The target is a Pseudomonadota protein annotated as "Transposase and inactivated derivatives", or possibly one domain of it.

Target sequence: MARLARVVIPGHPHHVTQRGNGRARTFFEDGDYALYRDLLAANCKAADVQVWAWCLMPNHVHLILVPSDPDGLRRALARVHRSYAGAIQARRKRTGHFWILR

Starting minibinder: QTLKESAKLFLEALKEADEVAKKYGSYEDDTSYLASEEEYKELASLLEKVIKNGEIPEEEVKEIFNAKNF

Modelled complex:
């Protein structure tokens, strides 16, 4: 096999990152950080993902998250990042990719 | 939580996550959300500076928070 998928291990902490496309800024004012935190808390709770820590930087985030099932990180993060990007892009009247793609 | 305490707890959590990644997976990134080895090293270095100096470089970090014990 030429490549291996990373393994998500329920019950254990995982170092998660997300960053702006082209290293662009992702947080523009204090309210943006607050919005991100609120979305993170709500969507992780909904997906049964424990939030151990966060570190928010102007153009990316670092998270330490503990999922309860193999898919919880994907579910929680997709909702957080899609909702956050939508709110920011609507306010800024921008389109296109806010976060780096997978 | 004080800034130094938060950074220490984050670094402990970060190291625990690093142990999981080393044991079960690769730092080579082909997923959108898991950190690379380079991202781990960068953050660990930043946290060590915060622990040593007691301050956050305003331009590099806006918030550090550890909720493990809440």
């Amino acid at each position: 096999m030429a490549r291996l998928a990373r393994v998500v291990i329920p019950g254990h902490p995982h170092h998660v990152t997300q960053r702006g496309n082209g290293r662009a800024r992702t947080f523009f004012e204090d309210g943006d950080y607050a919005l991100y935190r609120d979305l993170l808390a709500a969507n992780c709770k909904a997906a049964d993902v424990q939030v151990w820590a966060w570190c928010l930087m102007p153009n990316h985030v670092h998270l330490i998250l503990v999922p309860s099932d193999p898919d919880g990180l994907r579910r929680a993060l997709a909702r957080v990042h899609r909702s956050y990007a939508g709110a920011i892009q609507a306010r800024r009247k921008r389109t296109g990719h806010f976060w780096i793609l997978r | 939580q004080t800034l130094k305490e938060s950074a220490k707890l984050f670094l402990e959590a970060l190291k625990e996550a690093d142990e999981v990644a080393k044991k079960y997976g690769s730092y080579e990134d082909d997923t959108s959300y898991l950190a690379s080895e380079e991202e781990y090293k960068e953050l660990a270095s930043l946290l060590e500076k915060v622990i040593k100096n007691g301050e956050i470089p305003e331009e590099e970090v806006k918030e550090i928070f550890n909720a493990k014990n809440f």

All structures and binding changes here are computed predictions, not measurements.

Q: Say whether F10L with F65Q raises predicted binding over the starting design.

A: It doesn't; predicted binding is flat. In the binder's first helix, Phe10 rests against target Ala53, Trp54, Cys55, His62 and Ile64, a patch the smaller leucine only grazes. On the binder's strand, Gln65 keeps phenylalanine's packing and backbone hydrogen bond with target Trp54. The starting design remains the current lead.

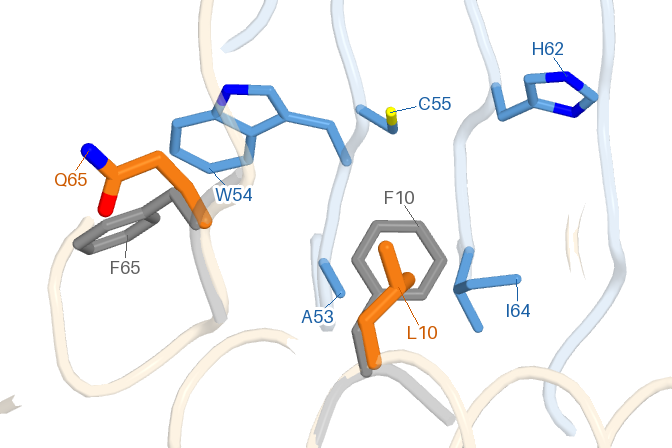
F10L and F65Q near target Ala53, Trp54 and Cys55, with old side chains gray, new ones orange and target residues blue. The close-ups each come from a single predicted structure, whose polar contacts are dashed; only those that persist from model to model count as bonds in the text.

Q: Is the A35Q, V61W variant predicted to bind more tightly than the current lead?

A: No; predicted binding is far weaker. Binder loop residue Ala35 hydrogen-bonds through its backbone to target Arg6 and His15. Glutamine loses both bonds, suggesting little room for a longer side chain. Binder Trp61 meets target Cys55 and Met57 as valine does, though its bulk may also cost something. Neither substitution is kept.

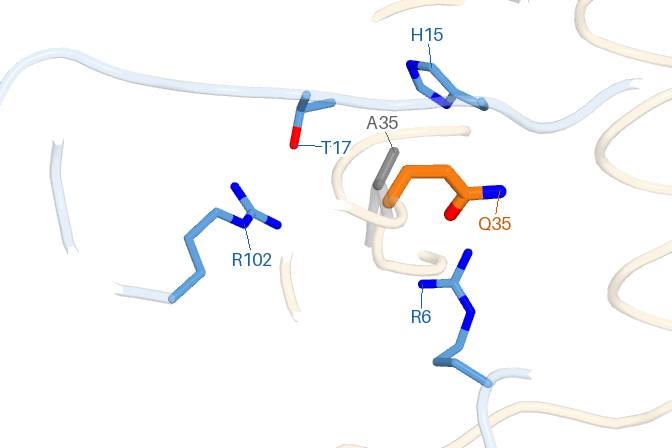
A35Q beside target Arg6, His15 and Thr17.

Q: Up, down, or flat: modelled binding after A35L, S36T and E39R?

A: Sharply down, so all three are dropped. Glu39, in the binder's second helix, forms a salt bridge with target Arg19. Arginine instead puts positive charge near target Arg19 and Arg102, probably repelling them. In the binder's loop, Leu35 loses the backbone bond to target Arg6, and Thr36 makes no lasting contact.

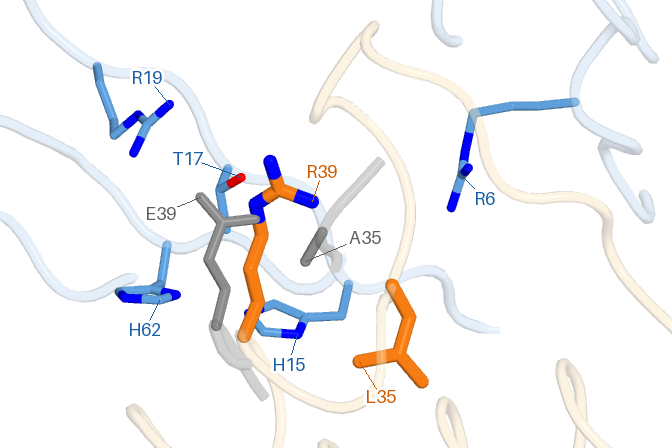
E39R and A35L near target Arg6, His15 and Arg19.

Q: Do T31N, E39D and E60N strengthen the binder's predicted hold?

A: Yes, they strengthen predicted binding, and this variant becomes the current lead. The binder's shorter Asp39 preserves the hydrogen bond to target Thr17 and the bridge to Arg19. Nearby, binder Glu42 gains bonds to target Arg19, His60 and His62, which may help. Binder Asn31 adds a hydrogen bond to the target's Arg6 backbone, while position 60 stays peripheral.

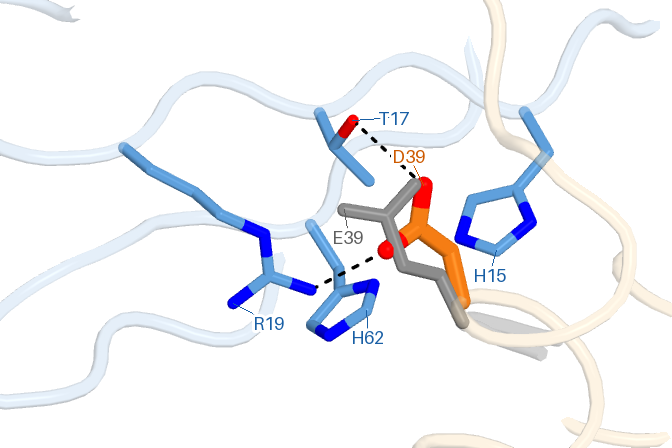
E39D beside target Thr17, Arg19 and His62.

Q: Say whether F10I with A17N raises computed binding.

A: It doesn't; it lowers it, and the current lead stands. Ala17, in the binder's first helix, nestles against target Pro13, His14 and His15. Asparagine bonds to the Pro13 backbone but loses His15. Binder Ile10 retains only target Ala53 from phenylalanine's patch, so poorer packing at either site could be responsible.

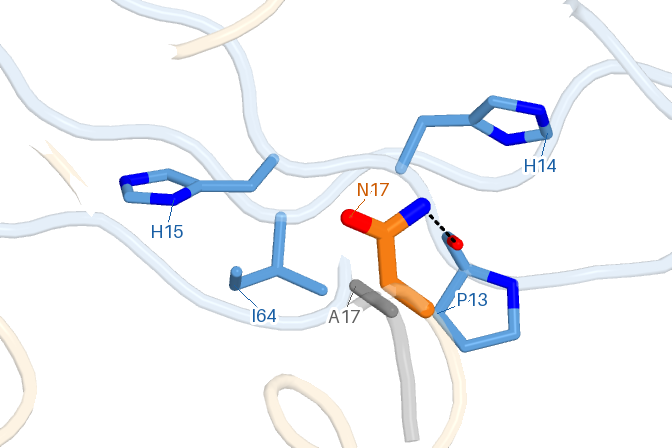
A17N beside target Pro13, His14 and His15.

Q: Is the G25S, S36D, E63R variant expected to bind more tightly than the current lead?

A: No, expected binding is essentially unchanged, and none is kept. On the binder's strand, Arg63 turns a salt bridge with target Arg37 into a meeting of like charges, but keeps its backbone bond to Leu56. In the binder's loop, Ser25 gains contact with target Leu4, perhaps compensating, while Asp36 only skims Arg6.

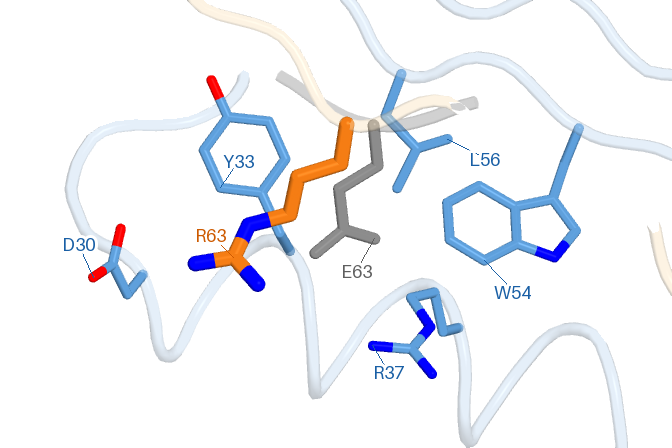
E63R near target Arg37 and Leu56.

Q: Up, down, or flat: predicted binding after D39E and L43T?

A: Down, so both are discarded. Leu43, in the binder's second helix, lies against target His15, Cys55 and His62. The smaller, polar threonine hydrogen-bonds to His62 but gives up the other two. That loss may matter, since binder Glu39 still engages target Thr17 and Arg19 and adds a bridge to Arg102.

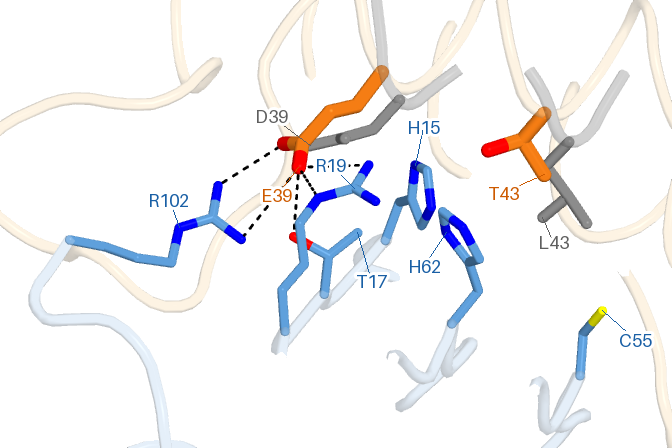
D39E and L43T near target Arg19, Cys55 and His62.

Q: Do A17I and Y40K strengthen the binder's modelled grip?

A: No, modelled binding gets weaker, and neither is kept. Binder Ile17 retains alanine's partners and adds target Ile64, while position 40 still only brushes target His15. Elsewhere, binder Leu14 loses target Ile64, and hydrogen bonds to target Arg6 and His62 disappear. The branched isoleucine may nudge its neighbours out of place.

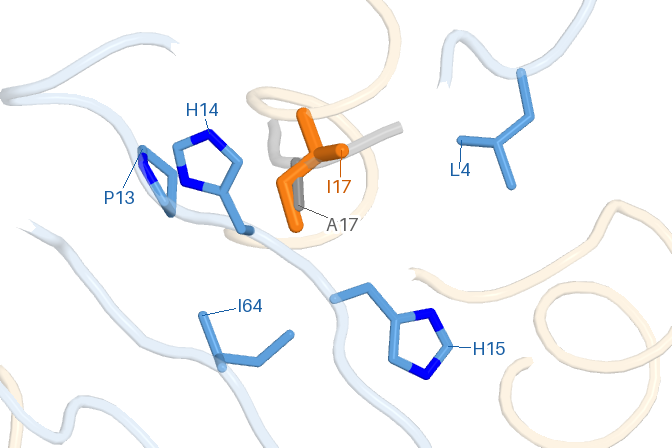
A17I among target Pro13, His14, His15 and Ile64.

Q: Say whether E16I with A17R raises predicted binding.

A: It doesn't; it lowers it. Binder Arg17 gains hydrogen bonds to target Val7 and His14 but loses His15, and binder Ile16 loses target Trp52. Two bonds from the binder's loop to target Arg6 also vanish. The new polar contacts apparently cannot repay the disturbed fit, and the current lead stays.

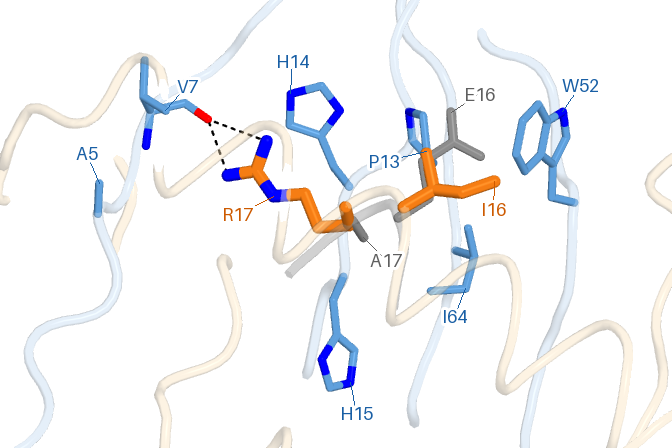
A17R and E16I near target Val7, Pro13, His14 and Trp52.

Q: Is the L14F, E37W, F65N variant predicted to bind more tightly than the current lead?

A: No; predicted binding is much weaker, and all three are dropped. In the binder's first helix, Phe14 meets target His15 and Ile64 as leucine does. Binder Asn65 keeps target Trp54, and binder Trp37 has no stable partner. Two hydrogen bonds to target Arg6 go, but the contacts do not explain so large a fall.

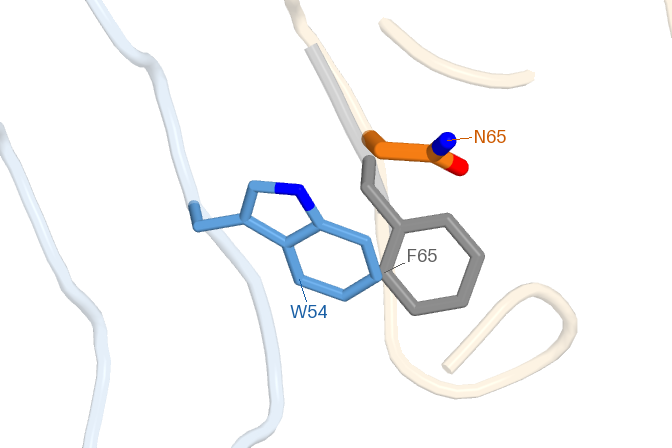
F65N beside target Trp54.

Q: Up, down, or flat: computed binding after S26L and F65K?

A: Flat, so the current lead holds. Leu26 gives the binder's loop a nonpolar contact with target Val7, while other loop contacts with target Arg6 disappear. Binder Lys65 preserves the packing and backbone bond with target Trp54, suggesting that this position needs no aromatic ring.

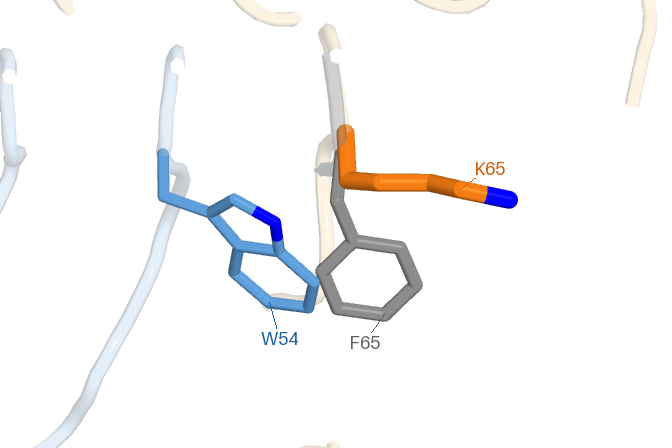
F65K beside target Trp54.

Q: Do A21N and Y33A strengthen the binder's predicted hold?

A: No, predicted binding stays roughly where it was, and neither is kept. The binder's loop residue Tyr33 covers target Val8, Val16, Leu73, Arg74 and Leu77. Alanine surrenders all of that but keeps the backbone bond to target Thr17. Either the ring contributes little, or binder Asn21's new hydrogen bond to target Arg6 offsets its loss.

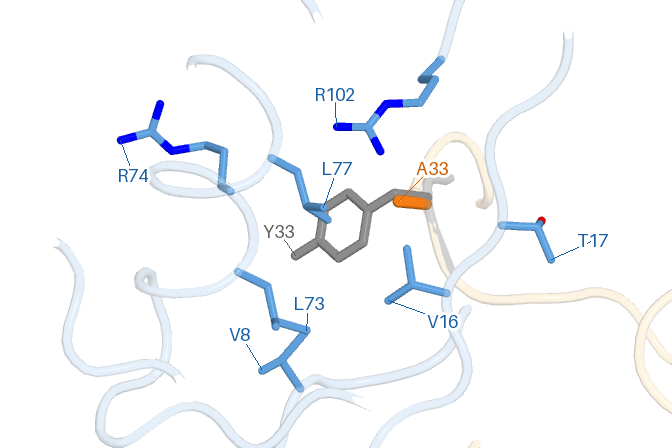
Y33A near target Val16, Thr17, Leu73 and Leu77.

Q: Say whether F65K with N66Y raises modelled binding.

A: It does, and both enter the current lead. Binder Lys65 again holds target Trp54, while Tyr66, like asparagine, only grazes target Trp52 and Ala53. Since F65K with S26L is neutral, the tyrosine may matter, perhaps by settling the strand: binder Ile64 and Ala67 gain contacts with target Cys55 and Trp54, respectively. No variant isolates it, however.

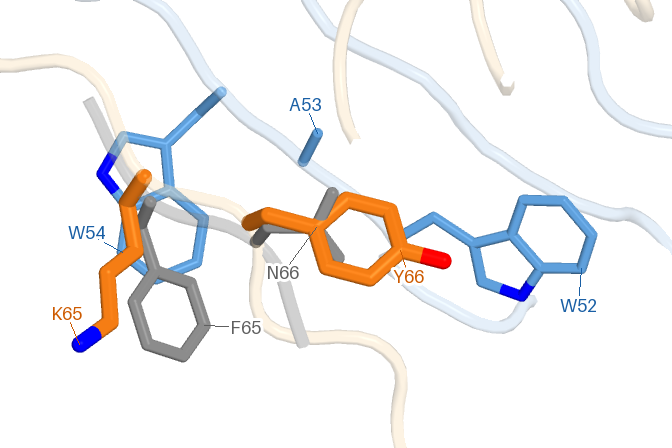
F65K and N66Y beside target Trp52, Ala53 and Trp54.

Q: Is the A21R, Y66F variant expected to bind more tightly than the current lead?

A: No, expected binding is essentially unchanged, and both are set aside. Binder Phe66 sits more closely against target Trp52, while binder Arg21, like alanine, finds no lasting partner. The tyrosine hydroxyl seems dispensable.

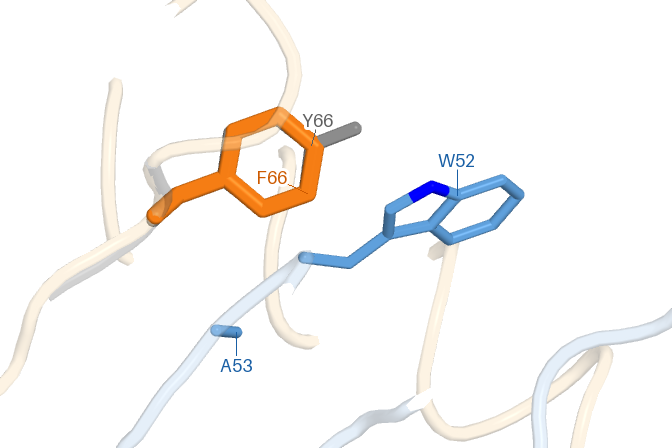
Y66F beside target Trp52 and Ala53.

Q: Up, down, or flat: predicted binding after A17S, A35L and E63Y?

A: Down, so none is carried forward. Binder Tyr63 spreads over more of the target but forfeits the salt bridge to Arg37 and the hydrogen bond to Trp54. Binder Leu35 loses its backbone bonds to target Arg6 and His15, again suggesting crowding. Binder Ser17 keeps alanine's contacts.

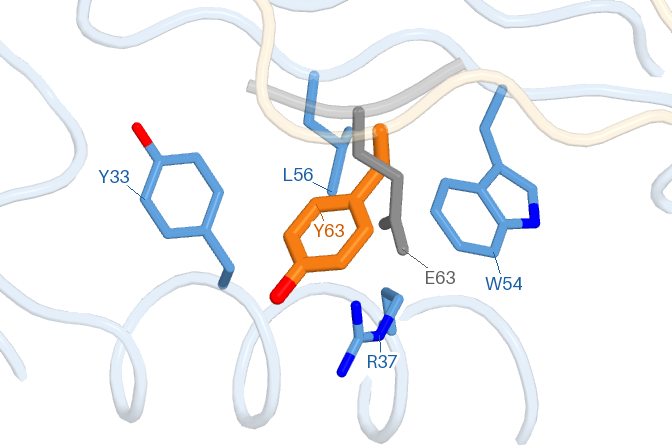
E63Y among target Tyr33, Arg37, Trp54 and Leu56.

Q: Do Y24I, Y27L and Y40I strengthen the binder's computed grip?

A: No, computed binding stays about level, and the current lead remains. In the binder's first helix, Ile24 meets target Val7 and Ile9 as tyrosine does, so an aliphatic side chain seems sufficient. Binder loop residue Leu27 also reaches Val7, while position 40 stays marginal and a few contacts elsewhere come and go.

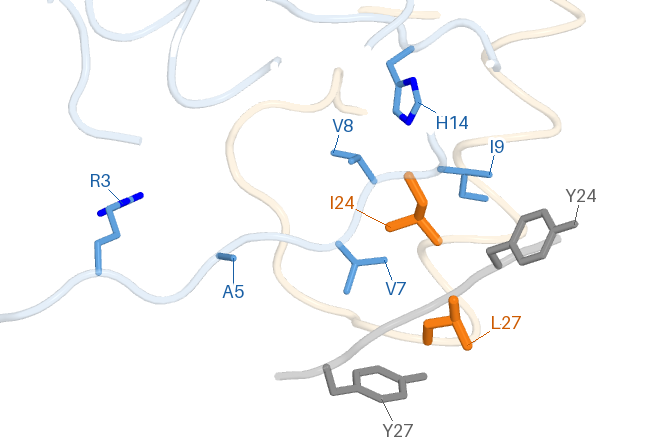
Y24I and Y27L near target Val7 and Ile9.

Q: Say whether E16L, S26L and L46I raise predicted binding.

A: They do, and all three are kept. Binder Leu26 settles against target Val7, and Ile46, in the binder's second helix, against target Met57, turning glancing contacts into hydrophobic packing. Binder Leu16 only brushes target Pro13 and Trp52. S26L brings no gain when paired with F65K, so the benefit may depend on the other substitutions or the combination.

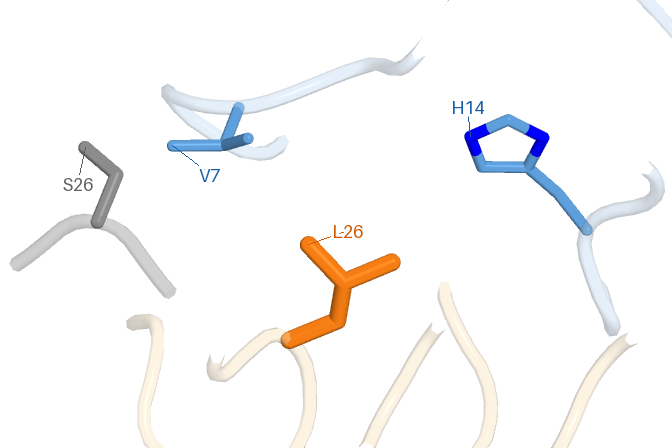
S26L near target Val7 and His14, with the old binder laid onto the new pose.

This variant is the best overall. It carries E16L, S26L, T31N, E39D, L46I, E60N, F65K and N66Y, has a confidently modelled interface, and is predicted to bind far better than the starting design.

Final sequence: QTLKESAKLFLEALKLADEVAKKYGLYEDDNSYLASEEDYKELASILEKVIKNGEIPEENVKEIKYAKNF

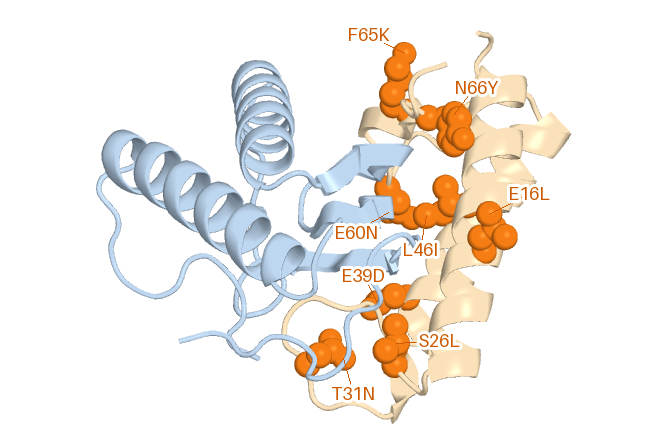
The final complex, with the target pale blue, the binder pale orange and side chains that differ from the start as orange spheres.

Because substitutions always come in groups, preferences at single positions are inferences. In the binder's first helix, the predictions favor Phe10 against target Ala53 to Cys55, Leu14 against target His15 and Ile64, and a small Ala17 against target Pro13 to His15. In the following loop, they favor alanine at 35, whose backbone pairs with target His15, and accept leucine at 26 beside target Val7.

In the second helix, they favor acidic Asp39 and Glu42 facing target Arg19, with hydrophobic Leu43 and Ile46 by target Cys55 and Met57. Binder positions 62 to 68 supply backbone bonds to target Trp52, Trp54 and Leu56 and allow more varied side chains, with lysine at 65 and an aromatic at 66 faring well together. The predictions argue against enlarging binder positions 17 or 35, placing a positive charge at 39, or making 43 small and polar.